# Design review: a minibinder against a Deinococcus DUF4258 protein

Target, a DUF4258 domain-containing protein from Deinococcus (possibly one domain of it): MNAAFDFTTEAVLDWEIEQIHRALDQGQLLFSRHALNELFNDALTEDEALDAISFYDHVSKDFPNNEQGRAAGINFEQTVERGTLRVKVGWRGNYLVITSMIL

Starting minibinder, 93 residues: SIVEYMREAAKEAEEKAKREGIEKGVNYLMKIALAAKDELNDEAAEIVADLLLKFYRSLPPDDPAAQAALRGIKKIMSLSSPEVKEKYERLLQ

Predicted starting complex, target first:
Amino acid sequence: MNAAFDFTTEAVLDWEIEQIHRALDQGQLLFSRHALNELFNDALTEDEALDAISFYDHVSKDFPNNEQGRAAGINFEQTVERGTLRVKVGWRGNYLVITSMIL
Amino acid sequence: SIVEYMREAAKEAEEKAKREGIEKGVNYLMKIALAAKDELNDEAAEIVADLLLKFYRSLPPDDPAAQAALRGIKKIMSLSSPEVKEKYERLLQ
Repeated sequence: MNAAFDFTTEAVLDWEIEQIHRALDQGQLLFSRHALNELFNDALTEDEALDAISFYDHVSKDFPNNEQGRAAGINFEQTVERGTLRVKVGWRGNYLVITSMIL
Repeated sequence: SIVEYMREAAKEAEEKAKREGIEKGVNYLMKIALAAKDELNDEAAEIVADLLLKFYRSLPPDDPAAQAALRGIKKIMSLSSPEVKEKYERLLQ
């Protein structure tokens, strides 16, 4: 499965970040319906979510966890004026998707 | 002033780049610039873009840090006057 992250390590690897950044640079990061609702509810723009992915302070990896209902993904965090914006990117089929964000 | 503020941020970003790598320096500098985006004037924007260009030119173009620097330059151009945008478009040729 070439469209997956490496779950043998908790570290976010350079190639994992690079595949997300490549998708971002090519305009190929999609937003899930859930993420779009969160943008609206928090008065965030798509551009602000993309900036947090581009110029993050911190990254972390979410391992899939069926018991907790947690989907796999890479979190990108950026400190902004309103607090810390945390943007999660995950695979949905063969597409990288911004699946959630928390401010 | 915003110019002095960004000059200090650039110094800190350059030090961070030396200690922790260029990509970390880029991200630090861009965090500060984006937080102040509504206050950036041409001179402050050029301080940021000049350091990013220095980083970009110091690396192979396929290096992730070079790509981060380029992404930063393009973002600053999008927030800047037509004069600044045109300047850096030319410098990136």

The target site comprised helical residues E18, H21, L24, D25, D47, E48, D51 and S54, strand residues Q78 and T79, and loop residues F55, Y56, V80 and E81. The binder met this acid-rich surface with N27, M30, K31 and L34 from helix 2, and P64, R71 and K75 from helix 4. All structures and outcomes here are computed predictions, and none was tested experimentally. Every replacement was made in the binder's running best, initially the starting design.

## 1. K75R

K75R likely made the binder tighter than the starting design. In helix 4, lysine had formed salt bridges with target D47 and D51 and lain against F55. Arginine kept the D51 bridge and the F55 contact but gave up D47. Its broad, flat guanidinium group may better suit a spot where a carboxylate adjoins an aromatic ring. K75R was carried forward.

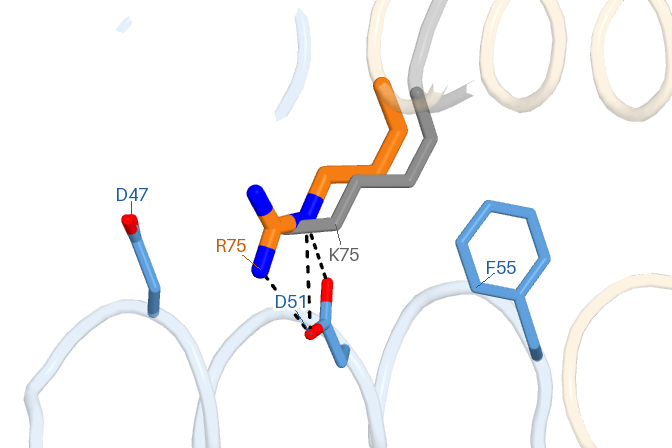
K75R near target D47, D51 and F55, with the old side chain gray, the new one orange and target residues blue. Throughout, dashed lines are the polar contacts of just the one model drawn; the description keeps to bonds found in a majority of the models.

## 2. N27W+K31D

Judged against the running best, N27W+K31D conferred greatly diminished predicted binding. In helix 2, N27 had rested on target F55 and hydrogen-bonded to the Y56 backbone, while K31 paired with target D57. The variant could not be placed reliably. Tryptophan may have been too bulky, and aspartate may have repelled D57, but the two effects were not separated.

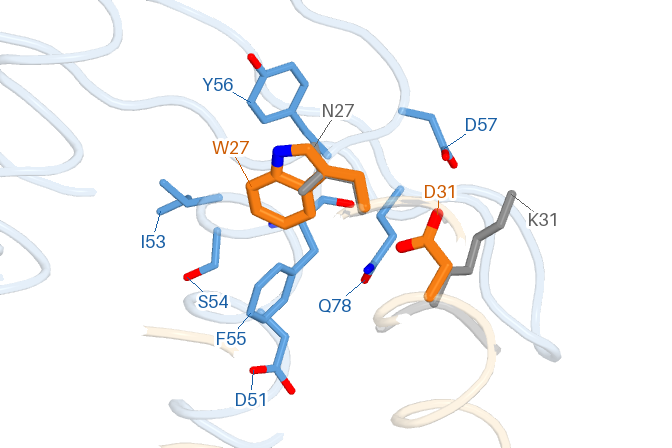
N27W+K31D laid onto the earlier pose, near target F55, Y56 and D57.

## 3. A68K

With A68K, the binder ended up binding worse in the prediction. Alanine in helix 4 had only grazed target F55. Lysine pressed against the ring, while binder R71 lost its own contact with it. The longer side chain may have crowded its neighbor, so the added contact brought no benefit.

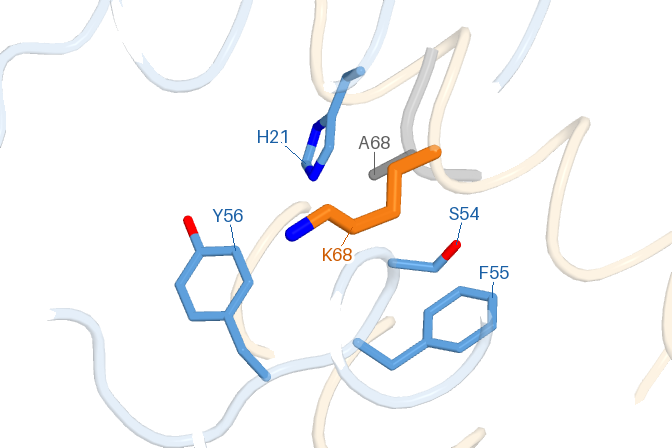
A68K with target H21, S54, F55 and Y56.

## 4. E23Q+K31T

E23Q+K31T likely made the binder tighter than the running best. Position 23 in helix 2 brushed target H21 and Y56 both before and after. Position 31 exchanged its salt bridge with target D57 for a hydrogen bond to Q78. The short hydroxyl side chain may have fitted better, and removing a negative charge near an acidic surface may also have helped. Binder R71 lost its F55 contact here too, so that loss alone probably did not explain round 3. Both replacements were kept.

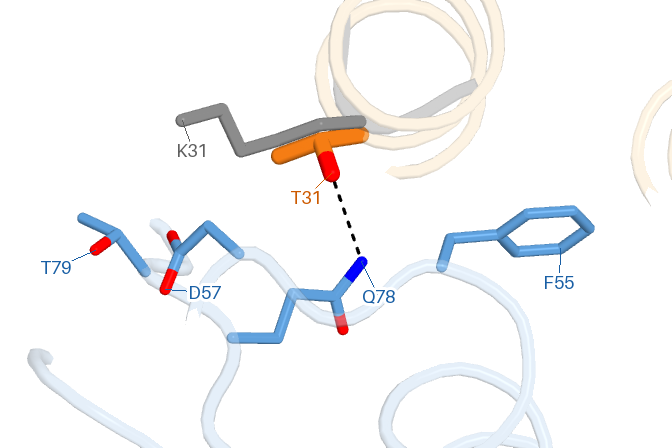
K31T with target F55, D57, Q78 and T79.

## 5. Q23N

Against the running best, Q23N conferred essentially no change in predicted binding. The shorter amide no longer made glutamine's faint contacts with target H21 and Y56, which suggested that they contributed little. Q23 stayed.

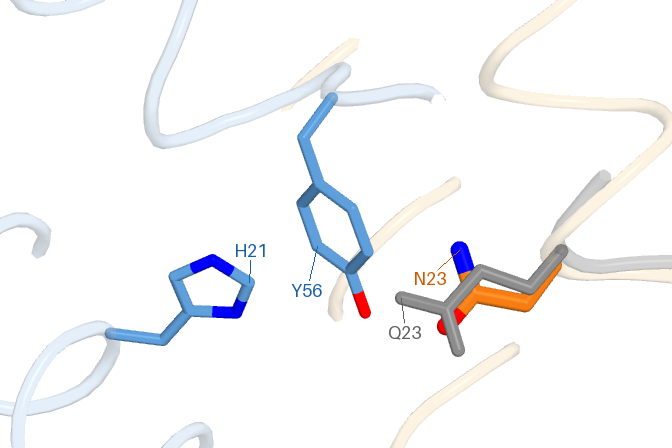
Q23N with target H21 and Y56.

## 6. M30Q+R75N

As for M30Q+R75N, the binder was predicted to bind far worse. Binder M30 had lain against target F55, while R75 bridged to D51 and touched F55 and, in the running best, D47 as well. No dependable binding geometry emerged. Glutamine made a hydrophobic contact polar, and asparagine lacked arginine's reach and charge; either could have been responsible.

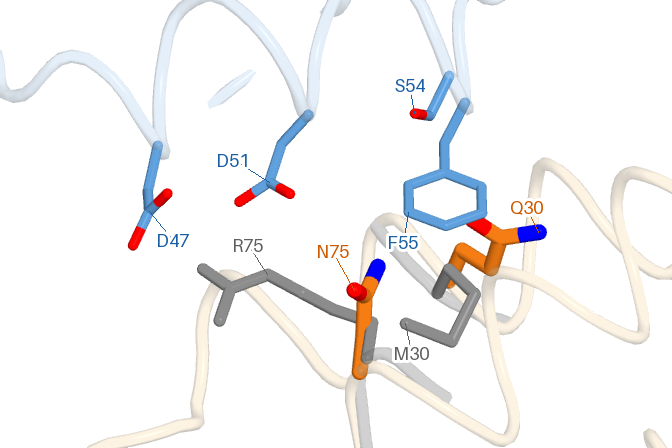
M30Q+R75N laid onto the earlier pose, near target D47, D51, S54 and F55.

## 7. M30Y+L34D+R75K

M30Y+L34D+R75K likely made the binder far looser than the running best. All three positions had touched target F55, and L34 and R75 had also met D51. The variant's placement was uncertain. Lysine at 75 had been compatible with the starting interface, so suspicion fell more on helix 2, where aspartate would put a negative charge beside D51 and tyrosine a rigid ring in place of flexible methionine.

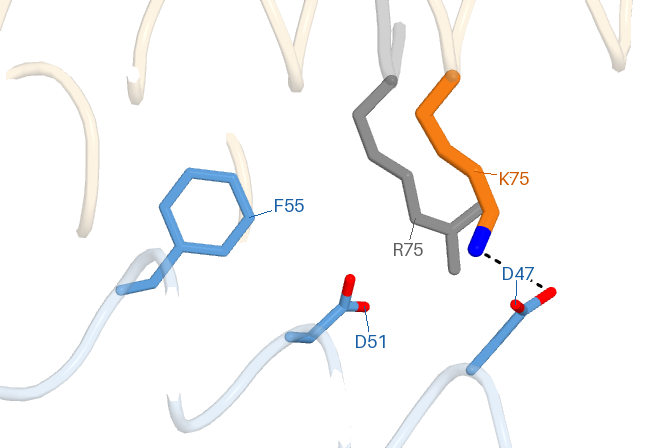
R75K with target D47, D51 and F55.

## 8. A68K+R71Y

Compared with the running best, A68K+R71Y conferred sharply diminished predicted binding. Binder A68 had skimmed target F55, while R71 lay along H21 and S54 and formed a salt bridge with D25. The complex could no longer be modelled with confidence. A68K alone had done less harm on an earlier background, which pointed toward tyrosine and its inability to replace the charge pair.

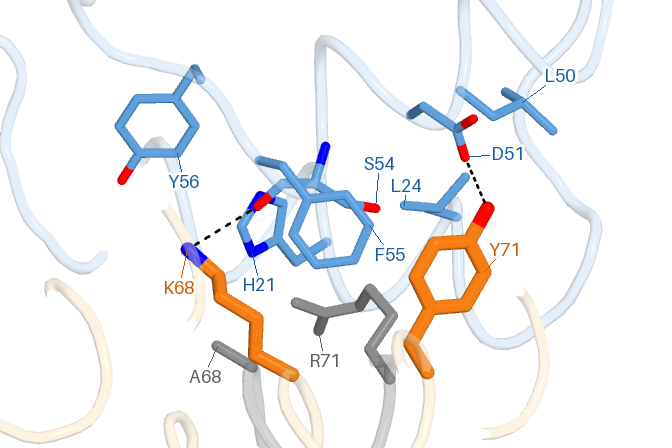
A68K+R71Y with target H21, L24, D51, S54 and F55.

## 9. T31S+L34M+G72L

With T31S+L34M+G72L, the binder ended up binding far worse in the model. Binder T31 had hydrogen-bonded to target Q78, L34 had sat against D51 and F55, and G72 in helix 4 had just reached F55. No clear docking arrangement remained. The helix 2 replacements were fairly conservative, so crowding by leucine at the former glycine was a plausible, though unisolated, cause.

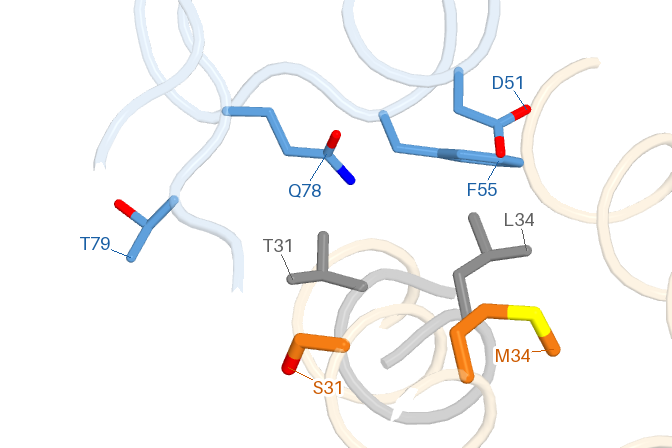
T31S+L34M with target D51, F55, Q78 and T79.

## 10. I32K+A35K+L79I

I32K+A35K+L79I likely made the binder tighter than the running best. Position 32 in helix 2 and position 79 in helix 4 had no lasting target contact before or after. At 35, lysine reached target V80, which alanine had not. Its long hydrocarbon stem suited valine, and the added positive charges may have complemented the acidic target. No replacement could be credited individually, and all three were carried forward.

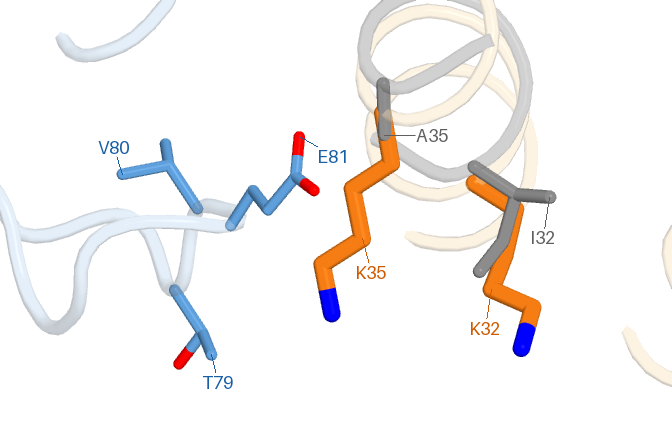
I32K+A35K with target T79, V80 and E81.

## 11. N27K+K35P

Judged against the running best, N27K+K35P conferred much weaker predicted binding. Lysine at 27 retained the target F55 contact and the Y56 backbone hydrogen bond, and also leaned on Y56. Proline at 35 lost target V80 and only grazed E81.

Elsewhere, binder T31 lost target Q78 and binder P64 lost target E18. Binder R71 left target S54, gaining a hydrogen bond to H21 and closer packing with D25. Proline, which lacks a backbone amide hydrogen, may have distorted helix 2 and shifted the interface, although N27K could have contributed.

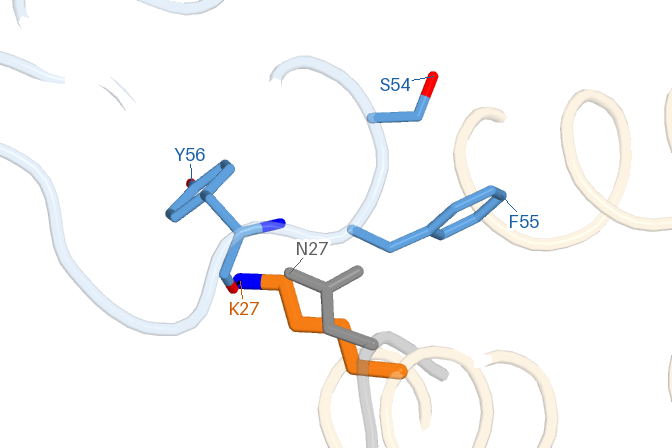
N27K with target S54, F55 and Y56.

## 12. R71G+R75Y

As for R71G+R75Y, the binder was expected to bind far worse. These helix 4 arginines had formed salt bridges with target D25 and D51, respectively, and together covered H21, S54, D47 and F55. The variant found no convincing position on the target. Neither new residue could pair with an acid by charge, and glycine may also have destabilized the helix.

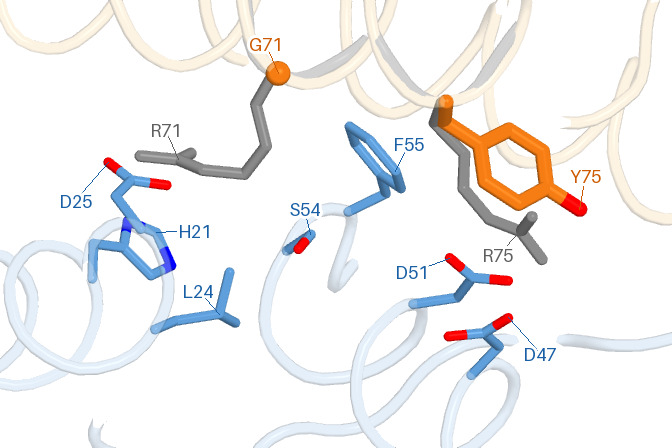
R71G+R75Y laid onto the earlier pose, near target H21, D25, D47, D51 and F55.

## 13. V26L+A68G+R71Y

V26L+A68G+R71Y likely left the binder much looser than the running best. Binder V26, in helix 2, and A68 had been at the fringe of target F55, whereas R71 had engaged H21, S54 and D25. The modelled pose was unreliable. R71Y had now accompanied a large loss with either a long residue or glycine at 68, strengthening the inference that arginine mattered.

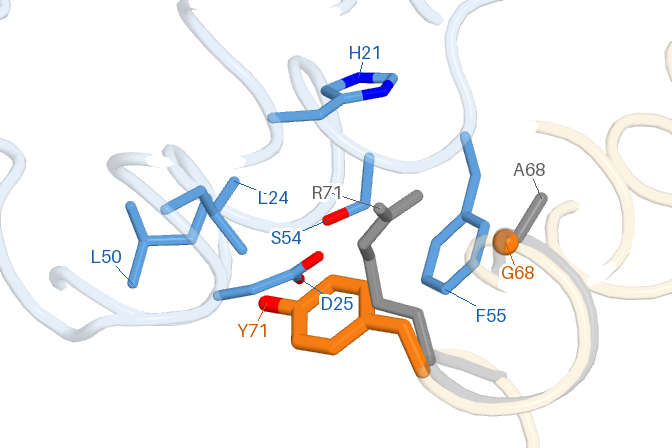
A68G+R71Y laid onto the earlier pose, near target H21, D25, S54 and F55.

## 14. T31K+L59V

Relative to the running best, T31K+L59V conferred diminished predicted binding. By this stage, threonine hydrogen-bonded to the target F55 backbone as well as Q78. Lysine traded those bonds for the original D57 salt bridge, and the binder's K35 and P64 lost target V80 and E18, respectively. Loop position 59 stayed clear of the target. Together with round 4, this suggested a preference for threonine at 31, though neither round changed it alone.

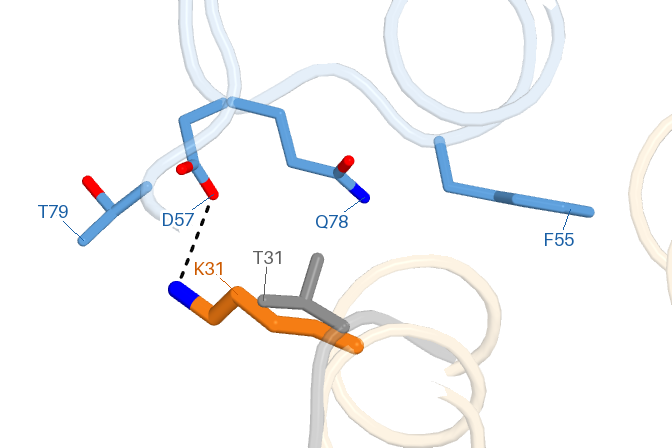
T31K with target F55, D57, Q78 and T79.

## 15. P64L

With P64L, the binder ended up with worse predicted binding. Leucine lay against target E18 as proline had, but binder R75 lost its contact with target D47. Proline often suits the start of a helix and may have helped position helix 4; the local contacts did not explain the difference.

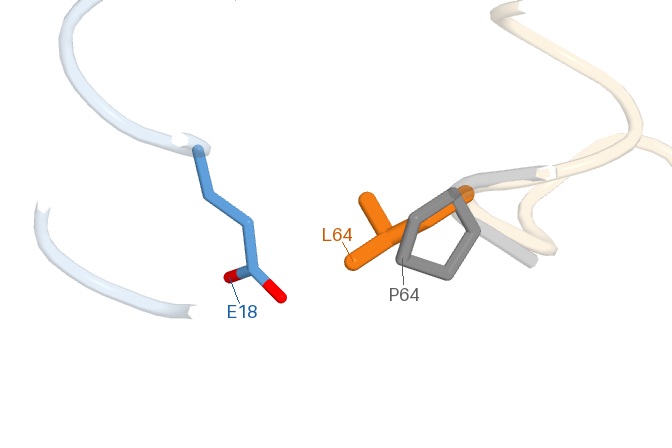
P64L with target E18.

## 16. M30N+R71K

M30N+R71K likely made the binder far looser than the running best. Binder M30 had covered part of target F55, and R71 had spanned H21, S54 and D25. The variant had no well-defined bound position. Keeping a positive charge at 71 was insufficient in this pairing: asparagine may have been too short and polar for F55, or lysine a poor substitute for arginine's flat, hydrogen-bonding tip.

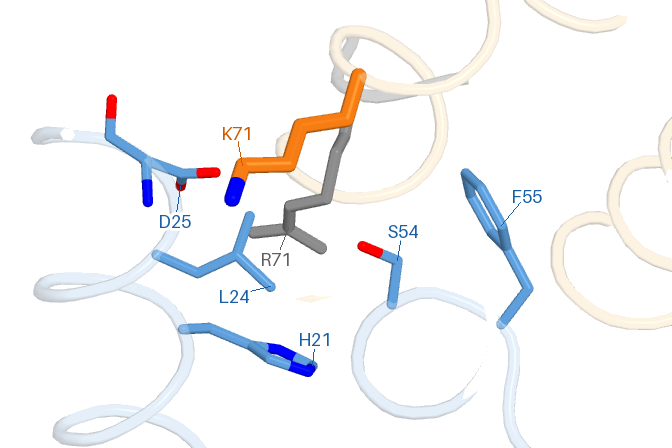
R71K laid onto the earlier pose, near target H21, D25, S54 and F55.

## 17. Q23A+Q67E

Against the running best, Q23A+Q67E conferred greatly diminished predicted binding. Position 23 lost its light contact with target H21 and Y56, and position 67 in helix 4 lost its light contact with D25. Also gone were a salt bridge from binder K37 to target E48 and the contacts of binder P64 and R75 with target E18 and D47. Since Q23N had shed the same contacts at 23 harmlessly, repulsion between the new glutamate and D25 seemed the likelier cause.

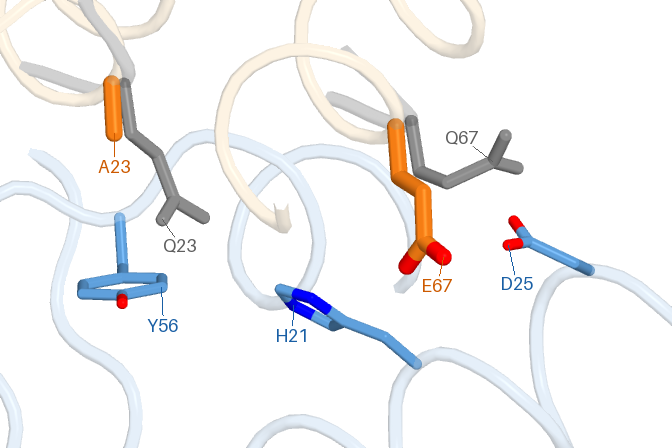
Q23A+Q67E with target H21, D25 and Y56.

## 18. K37L+I47A

As for K37L+I47A, the binder was predicted to bind worse. Leucine in helix 2 could not maintain the salt bridge to target E48, and binder R75 lost contact with target D47. Binder position 47, in helix 3, never engaged the target, although shrinking it may have loosened the binder's own packing. The two effects could not be distinguished.

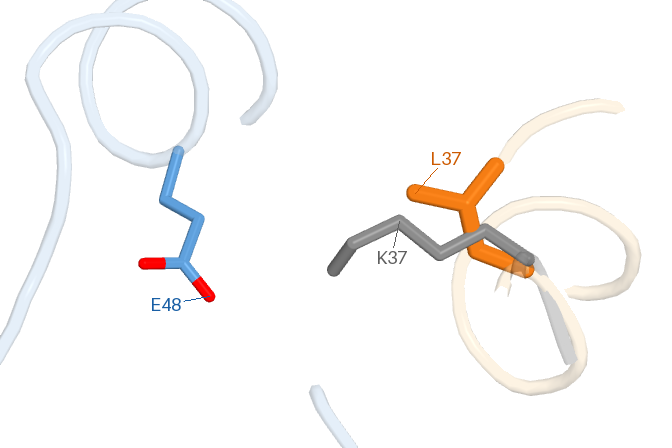
K37L with target E48.

## The final design and what the target favors

The best design overall came from round 10 and carried E23Q+K31T+I32K+A35K+K75R+L79I. It had a confidently modelled interface and was predicted to bind far better than the start.

Final sequence: SIVEYMREAAKEAEEKAKREGIQKGVNYLMTKALKAKDELNDEAAEIVADLLLKFYRSLPPDDPAAQAALRGIKRIMSISSPEVKEKYERLLQ

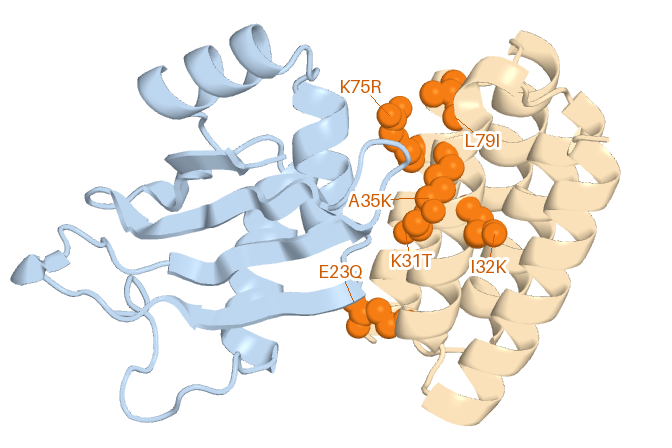
The whole final complex, with the target pale blue, the binder pale orange and side chains that differ from the start as orange spheres.

The predictions favored a snug surround for target F55, made of hydrophobic binder M30 and L34 together with N27 and R75. Short polar side chains suited the adjoining edge, with binder N27 hydrogen-bonding to the target Y56 backbone and binder T31 to Q78 and the F55 backbone. Around this center, they favored long positive side chains on the binder: R71 for target D25, R75 for D51, K37 for E48, and K35 with its stem against V80. Proline was preferred over leucine at binder position 64, while position 23 accepted either amide.

The predictions argued against acidic residues at binder positions 31, 34 and 67, polar residues at 30, added bulk at 68 or 72, proline within helix 2, and replacing either interface arginine. Most of these cautions came from combined replacements, so they remain inferences about individual positions.